# Editing an antibody Fv against a DUF2203 domain-containing protein

The starting design is an antibody Fv modelled against a DUF2203 domain-containing protein from an Acidobacteriota bacterium. Every binding label here comes from a computed assessment of predicted structures, not from measurement.

Target: MADSAAADKKRFTYDEAVRLLPEVRRITDAAYRAVDSASAEASTTEQAQAQVEALVTRWAQDVMALGLEVKGLWLVDFDSGSGYYCWQYPEEGLQFFHTYEEGFRGRTRIH

Starting design: VH: EVQLQQSGPELVKPGASVKISCKASGYLQYFPVTNWMKQSPEKSLEWIGEINVRRGITTDNQKFKAKATLTVDKSSSTAYMQLKSLTSEDSAVYYCARDLGVYWGQGTSVTVSS VL: DIVLTQSPASLAVSLGQRATISCRASESVDDDGQSYLQWYQQKPGQPPKVLIYAADKLASGVPARFSGSGSGTDFSLNIHPVEEDDIAMYFCQQLFYGTVTFGGGTKLEIK

Predicted starting complex, target first:
Amino acid sequence: MADSAAADKKRFTYDEAVRLLPEVRRITDAAYRAVDSASAEASTTEQAQAQVEALVTRWAQDVMALGLEVKGLWLVDFDSGSGYYCWQYPEEGLQFFHTYEEGFRGRTRIH
Amino acid sequence: EVQLQQSGPELVKPGASVKISCKASGYLQYFPVTNWMKQSPEKSLEWIGEINVRRGITTDNQKFKAKATLTVDKSSSTAYMQLKSLTSEDSAVYYCARDLGVYWGQGTSVTVSS
Amino acid sequence: DIVLTQSPASLAVSLGQRATISCRASESVDDDGQSYLQWYQQKPGQPPKVLIYAADKLASGVPARFSGSGSGTDFSLNIHPVEEDDIAMYFCQQLFYGTVTFGGGTKLEIK
Repeated sequence: MADSAAADKKRFTYDEAVRLLPEVRRITDAAYRAVDSASAEASTTEQAQAQVEALVTRWAQDVMALGLEVKGLWLVDFDSGSGYYCWQYPEEGLQFFHTYEEGFRGRTRIH
Repeated sequence: EVQLQQSGPELVKPGASVKISCKASGYLQYFPVTNWMKQSPEKSLEWIGEINVRRGITTDNQKFKAKATLTVDKSSSTAYMQLKSLTSEDSAVYYCARDLGVYWGQGTSVTVSS
Repeated sequence: DIVLTQSPASLAVSLGQRATISCRASESVDDDGQSYLQWYQQKPGQPPKVLIYAADKLASGVPARFSGSGSGTDFSLNIHPVEEDDIAMYFCQQLFYGTVTFGGGTKLEIK
């Protein structure tokens, strides 16, 4: 049976993305602060790197579990079906869009 | 381990083609956008383009559109760049990068000599 | 394309002193108070390493003696105090709209 694993890619209207953004911001803020703390508190460079790698992996998995795409730290894309609503921590809200071809560098403000 | 691993150095004749690979490991597999850069001796870095390895969609620098072709193997999270019709001006170190330049591959030296 | 002009091309600084590297863009790389400019360090035989993103934000694991400032078209990288480990090439990069471009580089030496 073809199941939802390959078809689980969520597509978002703008309103759906805006409603989900508080949760995305919450998990991203927590990961951001945890990475900052791990870097400051580690006793060795290797210890710091291992902790950061684990925290980033968890963040990426959590974001993807919401049906979103990770572009980089701390960049999250909401697939609209024609492009992405994009958010970079700690931007105030969901204010930018780019087409699949333009990428982050071609993003424009949503009005 | 978290890294971008590029294929080894290439020594080739003018007119040949080469295909450079860039494989992501660790959490970089979640960051699908792979950028490619050229660095000639004594020159600044030049951006060749990017490819989303999950979707196969590219954005090319027009300067390199006739020279470089970006492709992907989605199952292995491996990006490829093919350089064609090589001349001595293409001799450079070529880099892949993900996470908007936070992680770089080790570089692939391409030397074109007659 | 947005041209990035770095100065000086080469800089010799005494240990413990301040090094300042300038990057000027041919067009603004700002949107909504956010500057899309990065700074890299590159040592011989190694790939570039990001130091600063968003013009003034320190990348993870980078020592606080590195700092960035500026907005619009004029940006600076500061290194204070300069250490022997800082002997390298330094590049600015813009990630604004359309294409990615890099500055020509600045070589830092210890005198």

HC and LC mark the binder's heavy and light chains, each numbered sequentially. HC Y27 and Y30 lie along a target helix, while HC F31 and V33 cover target V70 to L73. HC N52, R54 and R55 gather around target E69. HC E50 and LC D32 form salt bridges with R105 and R109, respectively, in a target loop. The best design so far, called the template, is the basis for each new one.

## HC D to E at position 99

With HC E99, predicted binding is essentially unchanged. HC D99 rests on target G72 and L73 and hydrogen-bonds to the L73 backbone, whereas the longer glutamate only grazes them. A new salt bridge from LC D31 to target R109 may compensate. The template stays.

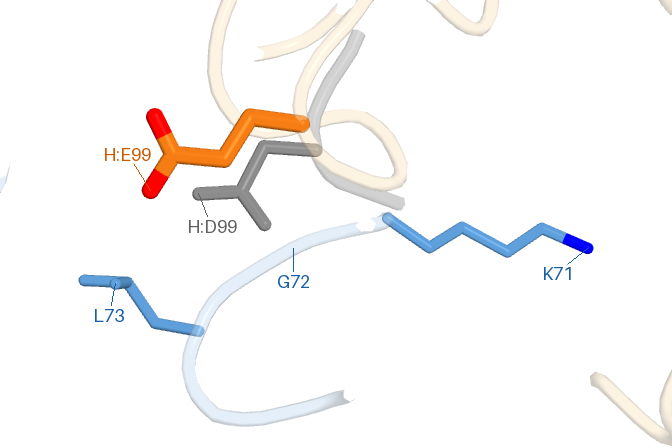
HC D to E at position 99, with the old side chain gray, the new one orange and target K71, G72 and L73 blue. Throughout, dashed lines are the polar contacts of just the one model drawn; only those that persist from model to model count as bonds in the text.

## HC V to L at position 33, LC D to K at position 32

The design with HC L33 and LC K32 ranks worse. In the template, HC V33 touches target K71 and LC D32 pairs with target R109. Lysine might repel that arginine, but the new complex cannot be placed reliably, so the cause stays open.

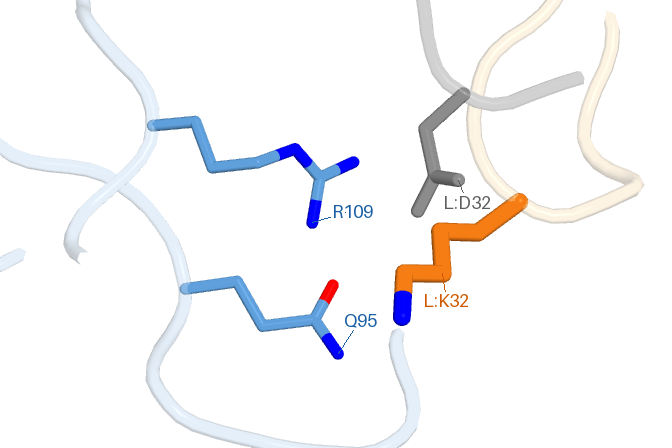
LC D to K at position 32, with target Q95 and R109.

## HC N to L at position 52, HC R to L at position 54

The double leucine design underperforms in silico. Leucine can supply neither the hydrogen bond of HC N52 nor the salt bridge of HC R54 to target E69. This may explain the decline, although the modelled pose is uncertain.

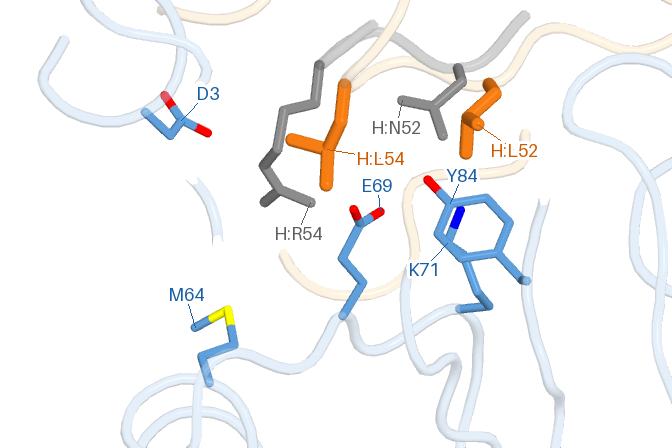
HC N to L at position 52 and R to L at position 54, with target M64, E69, K71 and Y84.

## HC V to D at position 33, HC R to K at position 55

With HC D33 and K55, predicted binding is greatly improved. Aspartate turns a packing contact with target K71 into a salt bridge, while lysine keeps arginine's links to target E69, D79 and Y84. HC L100 also gains contact with target F104. Better charge matching is plausible, but neither edit is tested alone. Both enter the template.

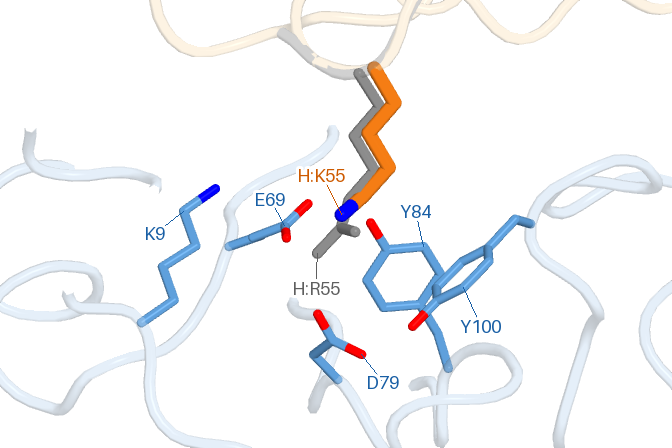
HC R to K at position 55, with target E69, D79, Y84 and Y100.

## LC L to Y at position 95, LC F to E at position 96

LC Y95 and E96 leave the ranking about level. Tyrosine lies against target R105 as leucine does, and LC position 96 has little target contact before or after. LC G98 loses a backbone hydrogen bond to target R105, and neither edit is kept.

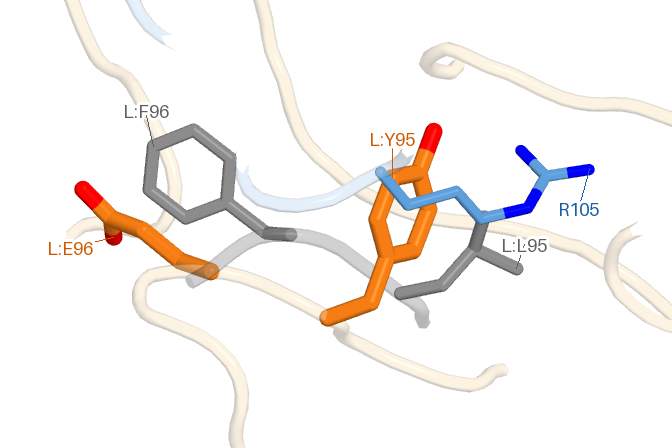
LC L to Y at position 95 and F to E at position 96, with target R105.

## HC Y to L at position 27, HC E to D at position 50

The design with HC L27 and D50 is expected to be a weaker binder. Leucine still meets target E53 and V56, and aspartate still pairs with target R105. HC F31 loses contact with target K71, but the contacts otherwise explain little.

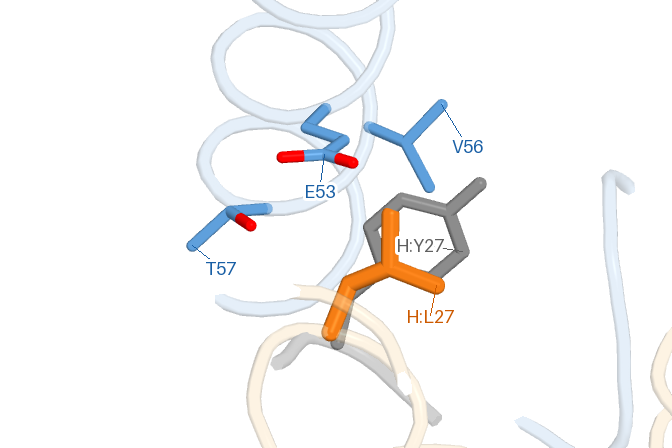
HC Y to L at position 27, with target E53, V56 and T57.

## HC K to E at position 55

Reversing this charge leaves predicted binding about the same. Lysine's links to target E69, D79 and Y84 give way to a salt bridge with target K9, which may offset them. The bridge from HC D33 to target K71 also disappears, suggesting it is dispensable. The template keeps lysine.

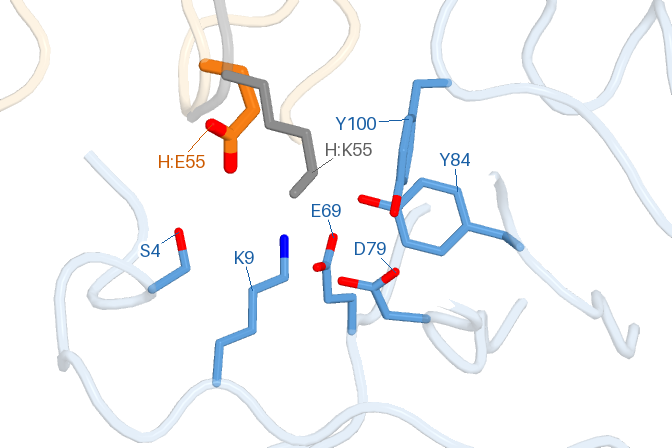
HC K to E at position 55, with target K9, E69, D79 and Y84.

## HC F to Y at position 31, LC V to F at position 100

With HC Y31 and LC F100, the design ranks far worse. In the template, HC F31 covers target V70 to L73 and LC V100 touches target R105. Either larger side chain might crowd its site, but no dependable pose emerges to show this.

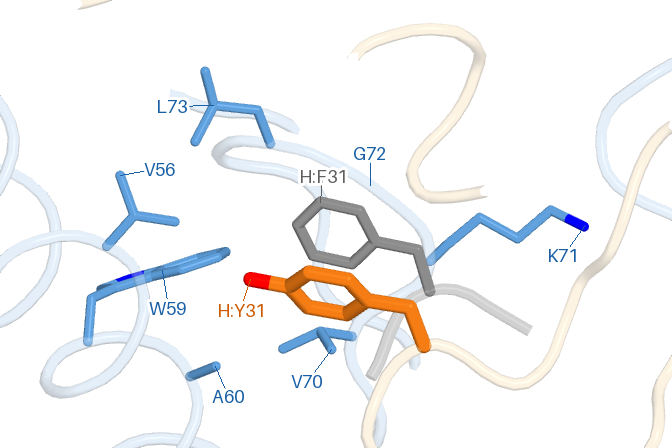
HC F to Y at position 31, with target V56, W59, A60 and V70 to L73.

## HC Y to F at position 27, HC F to T at position 31

Predicted binding is reduced with HC F27 and T31. Threonine only brushes the strand that HC F31 covers. HC F27 leaves target E53 and reaches W59, A60, V70, G72 and L73. This largely nonpolar patch seems to attract a ring, though the replacement apparently falls short.

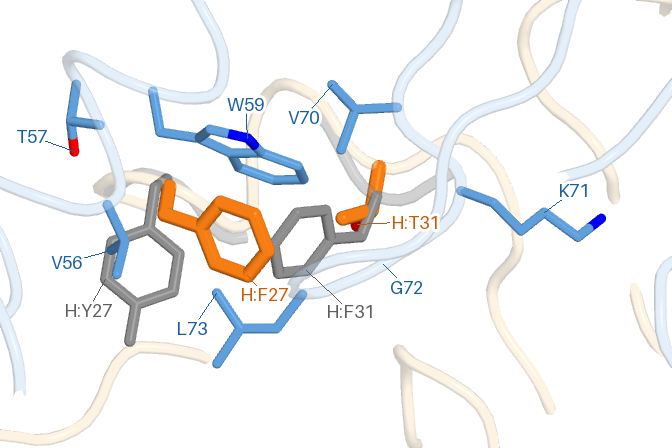
HC Y to F at position 27 and F to T at position 31, with target V56, T57, W59 and V70 to L73.

## HC R to G at position 54, HC L to V at position 100

The design with HC G54 and V100 underperforms in silico. Glycine gives up the salt bridge to target E69. Leucine rests against target L75 and F104, while the shorter valine scarcely reaches L75. Either loss could matter.

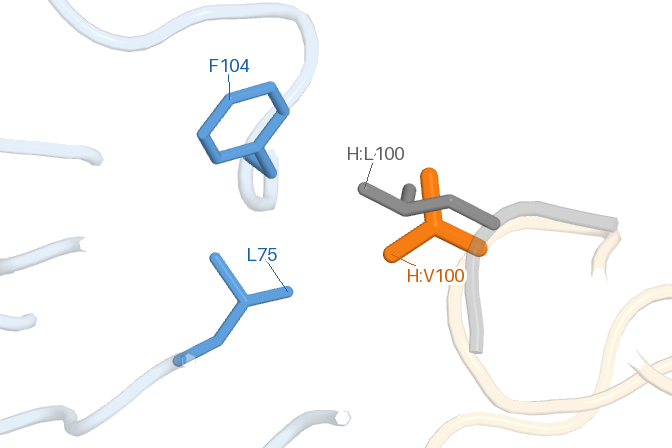
HC L to V at position 100, with target L75 and F104.

## HC Y to T at position 27

HC T27 sharply reduces predicted binding. Threonine touches target E53 and V56 just as tyrosine does, although HC F31 and K55 lose packing against target K71 and Y84, respectively. A large ring may steady the binder on the helix, but the contacts hardly explain so large a drop.

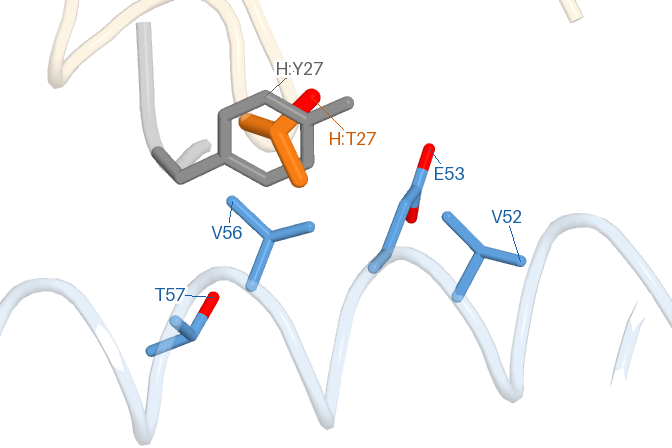
HC Y to T at position 27, with target V52, E53, V56 and T57.

## HC P to S at position 32

With HC S32, the design ranks far better and becomes the template. Proline leans on target K71, whereas serine hydrogen-bonds to the target V70 backbone through both its backbone and its side chain. Proline lacks an amide hydrogen and a hydroxyl, so serine probably suits this strand edge better. HC N52 also gains hydrogen bonds to target E69 and Y84, while HC R54 loses its salt bridge.

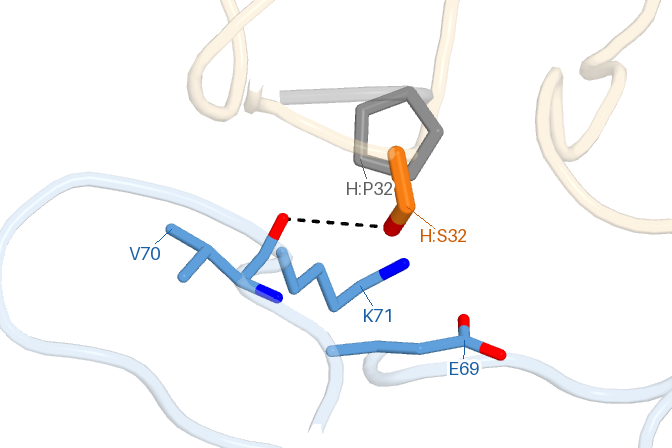
HC P to S at position 32, with target E69, V70 and K71.

## HC D to S at position 99, LC L to E at position 95

The design with HC S99 and LC E95 outperforms the template in silico and replaces it. Serine preserves the hydrogen bond to the target L73 backbone. Glutamate forms a salt bridge with target R105, which leucine now hardly reaches, and HC N35 gains a hydrogen bond to that arginine. HC D33 loses its bridge to target K71. Closer engagement of R105 may explain the gain, but the edits cannot be credited separately.

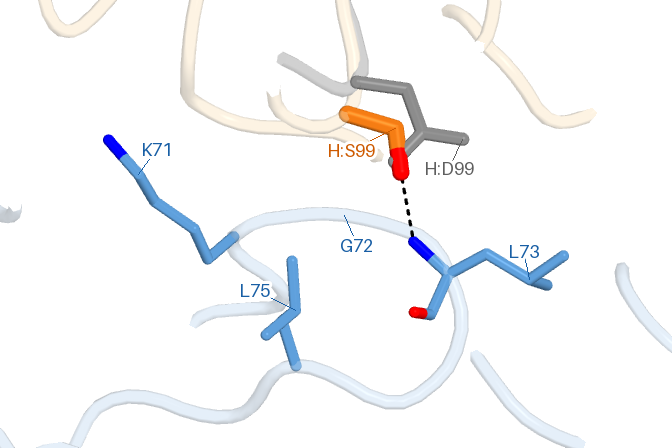
HC D to S at position 99, with target K71, G72, L73 and L75.

## LC D to R at position 31, LC Y to R at position 97

These two arginines leave predicted binding roughly unchanged. LC position 31 trades a salt bridge with target R109 for a hydrogen bond to the target R107 backbone, perhaps an even exchange. LC R97 only skims target G106, where tyrosine packs. Neither edit is kept.

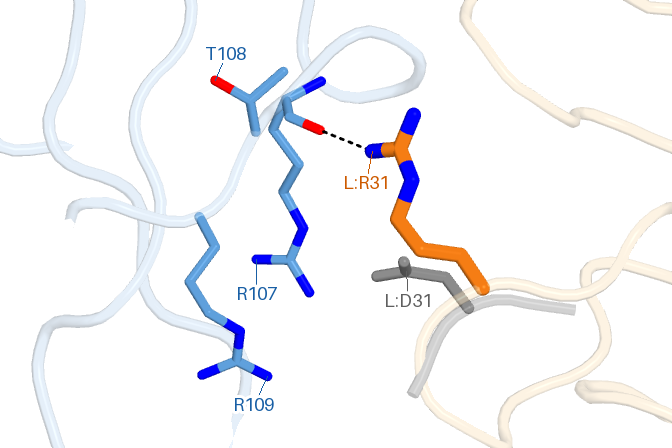
LC D to R at position 31, with target R107, T108 and R109.

## HC Y to W at position 30, LC Y to H at position 97

With HC W30 and LC H97, the design ranks alongside the template, which stays. Tryptophan retains target A60 and M64 but loses T57 and the hydrogen bond to Q61. Histidine has only slight contact with target R105 and G106. Neither tyrosine appears essential.

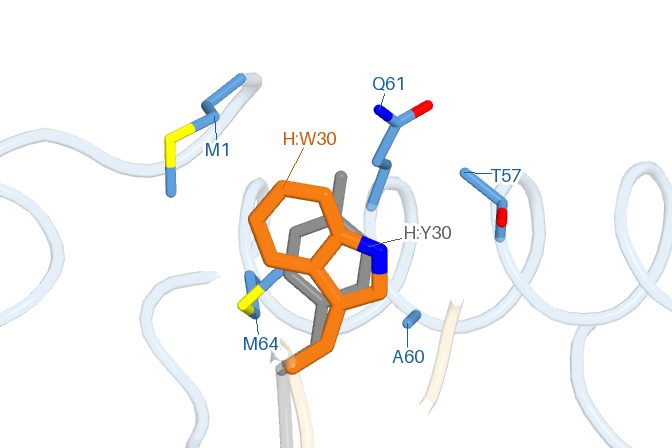
HC Y to W at position 30, with target T57, A60, Q61 and M64.

## HC K to R at position 55, LC E to N at position 95

A weaker binder is expected from HC R55 and LC N95. Arginine keeps lysine's polar links but loses its packing against target Y84 and Y100. Neutral asparagine cannot form the salt bridge to target R105, which also loses its bonds to HC N35 and E50. Either edit could contribute.

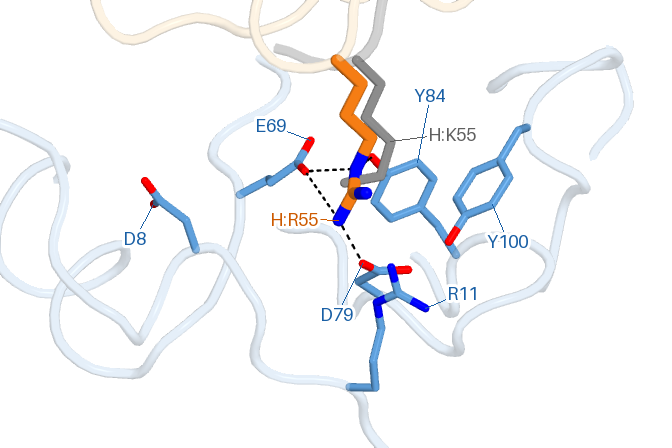
HC K to R at position 55, with target E69, D79, Y84 and Y100.

## HC D to F at position 33

With HC F33, the design ranks worse. Aspartate touches target K71, while the ring spreads across E69, K71 and Y84. HC K55 loses its contacts with target Y84 and Y100, suggesting that nonpolar bulk disturbs this polar cluster.

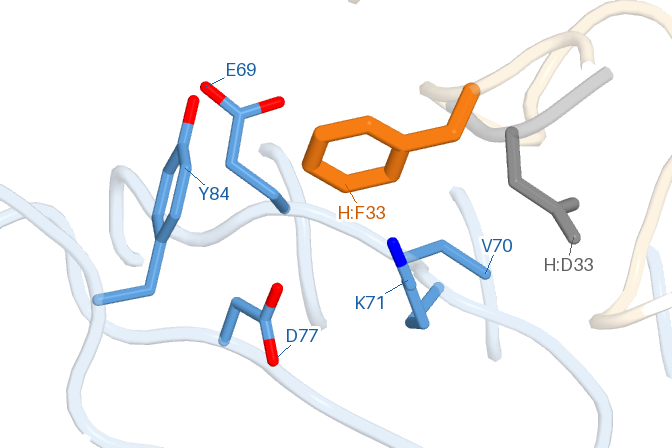
HC D to F at position 33, with target E69, K71 and Y84.

## The resulting design

The best design carries HC S32, D33, K55 and S99 with LC E95. It ranks far better than the start, and its interface is predicted with confidence.

Final design: VH: EVQLQQSGPELVKPGASVKISCKASGYLQYFSDTNWMKQSPEKSLEWIGEINVRKGITTDNQKFKAKATLTVDKSSSTAYMQLKSLTSEDSAVYYCARSLGVYWGQGTSVTVSS VL: DIVLTQSPASLAVSLGQRATISCRASESVDDDGQSYLQWYQQKPGQPPKVLIYAADKLASGVPARFSGSGSGTDFSLNIHPVEEDDIAMYFCQQEFYGTVTFGGGTKLEIK

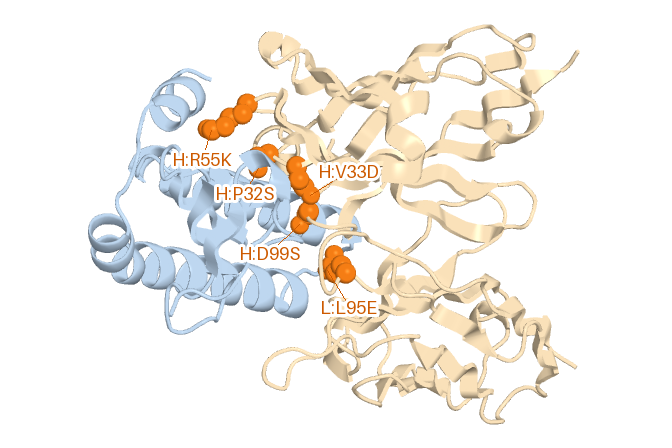
The final complex, with the target pale blue, the binder pale orange and side chains that differ from the start as orange spheres.

## What this target wants from a binder

The predictions favor aromatic side chains over the target helix and neighboring strand: tyrosine at HC 27, phenylalanine at HC 31, and tyrosine or tryptophan at HC 30. Along the strand they favor small polar residues, most clearly serine at HC 32 for the target V70 backbone, with aspartate at HC 33 and a short hydrogen-bonding side chain at HC 99.

The best-ranked arrangement also surrounds target R105 with HC N35, HC E50 and LC E95, meets target E69 with HC N52, R54 and K55, and lays HC L100 against target L75 and F104. HC 55, LC 31 and LC 97 appear more tolerant of change.

The predictions argue against threonine at HC 27, proline at HC 32 and phenylalanine at HC 33. Paired edits add more tentative warnings against replacing HC F31, enlarging LC V100, shortening HC L100, stripping polar groups from HC 52 and 54, or removing the negative charge at LC 32 or 95.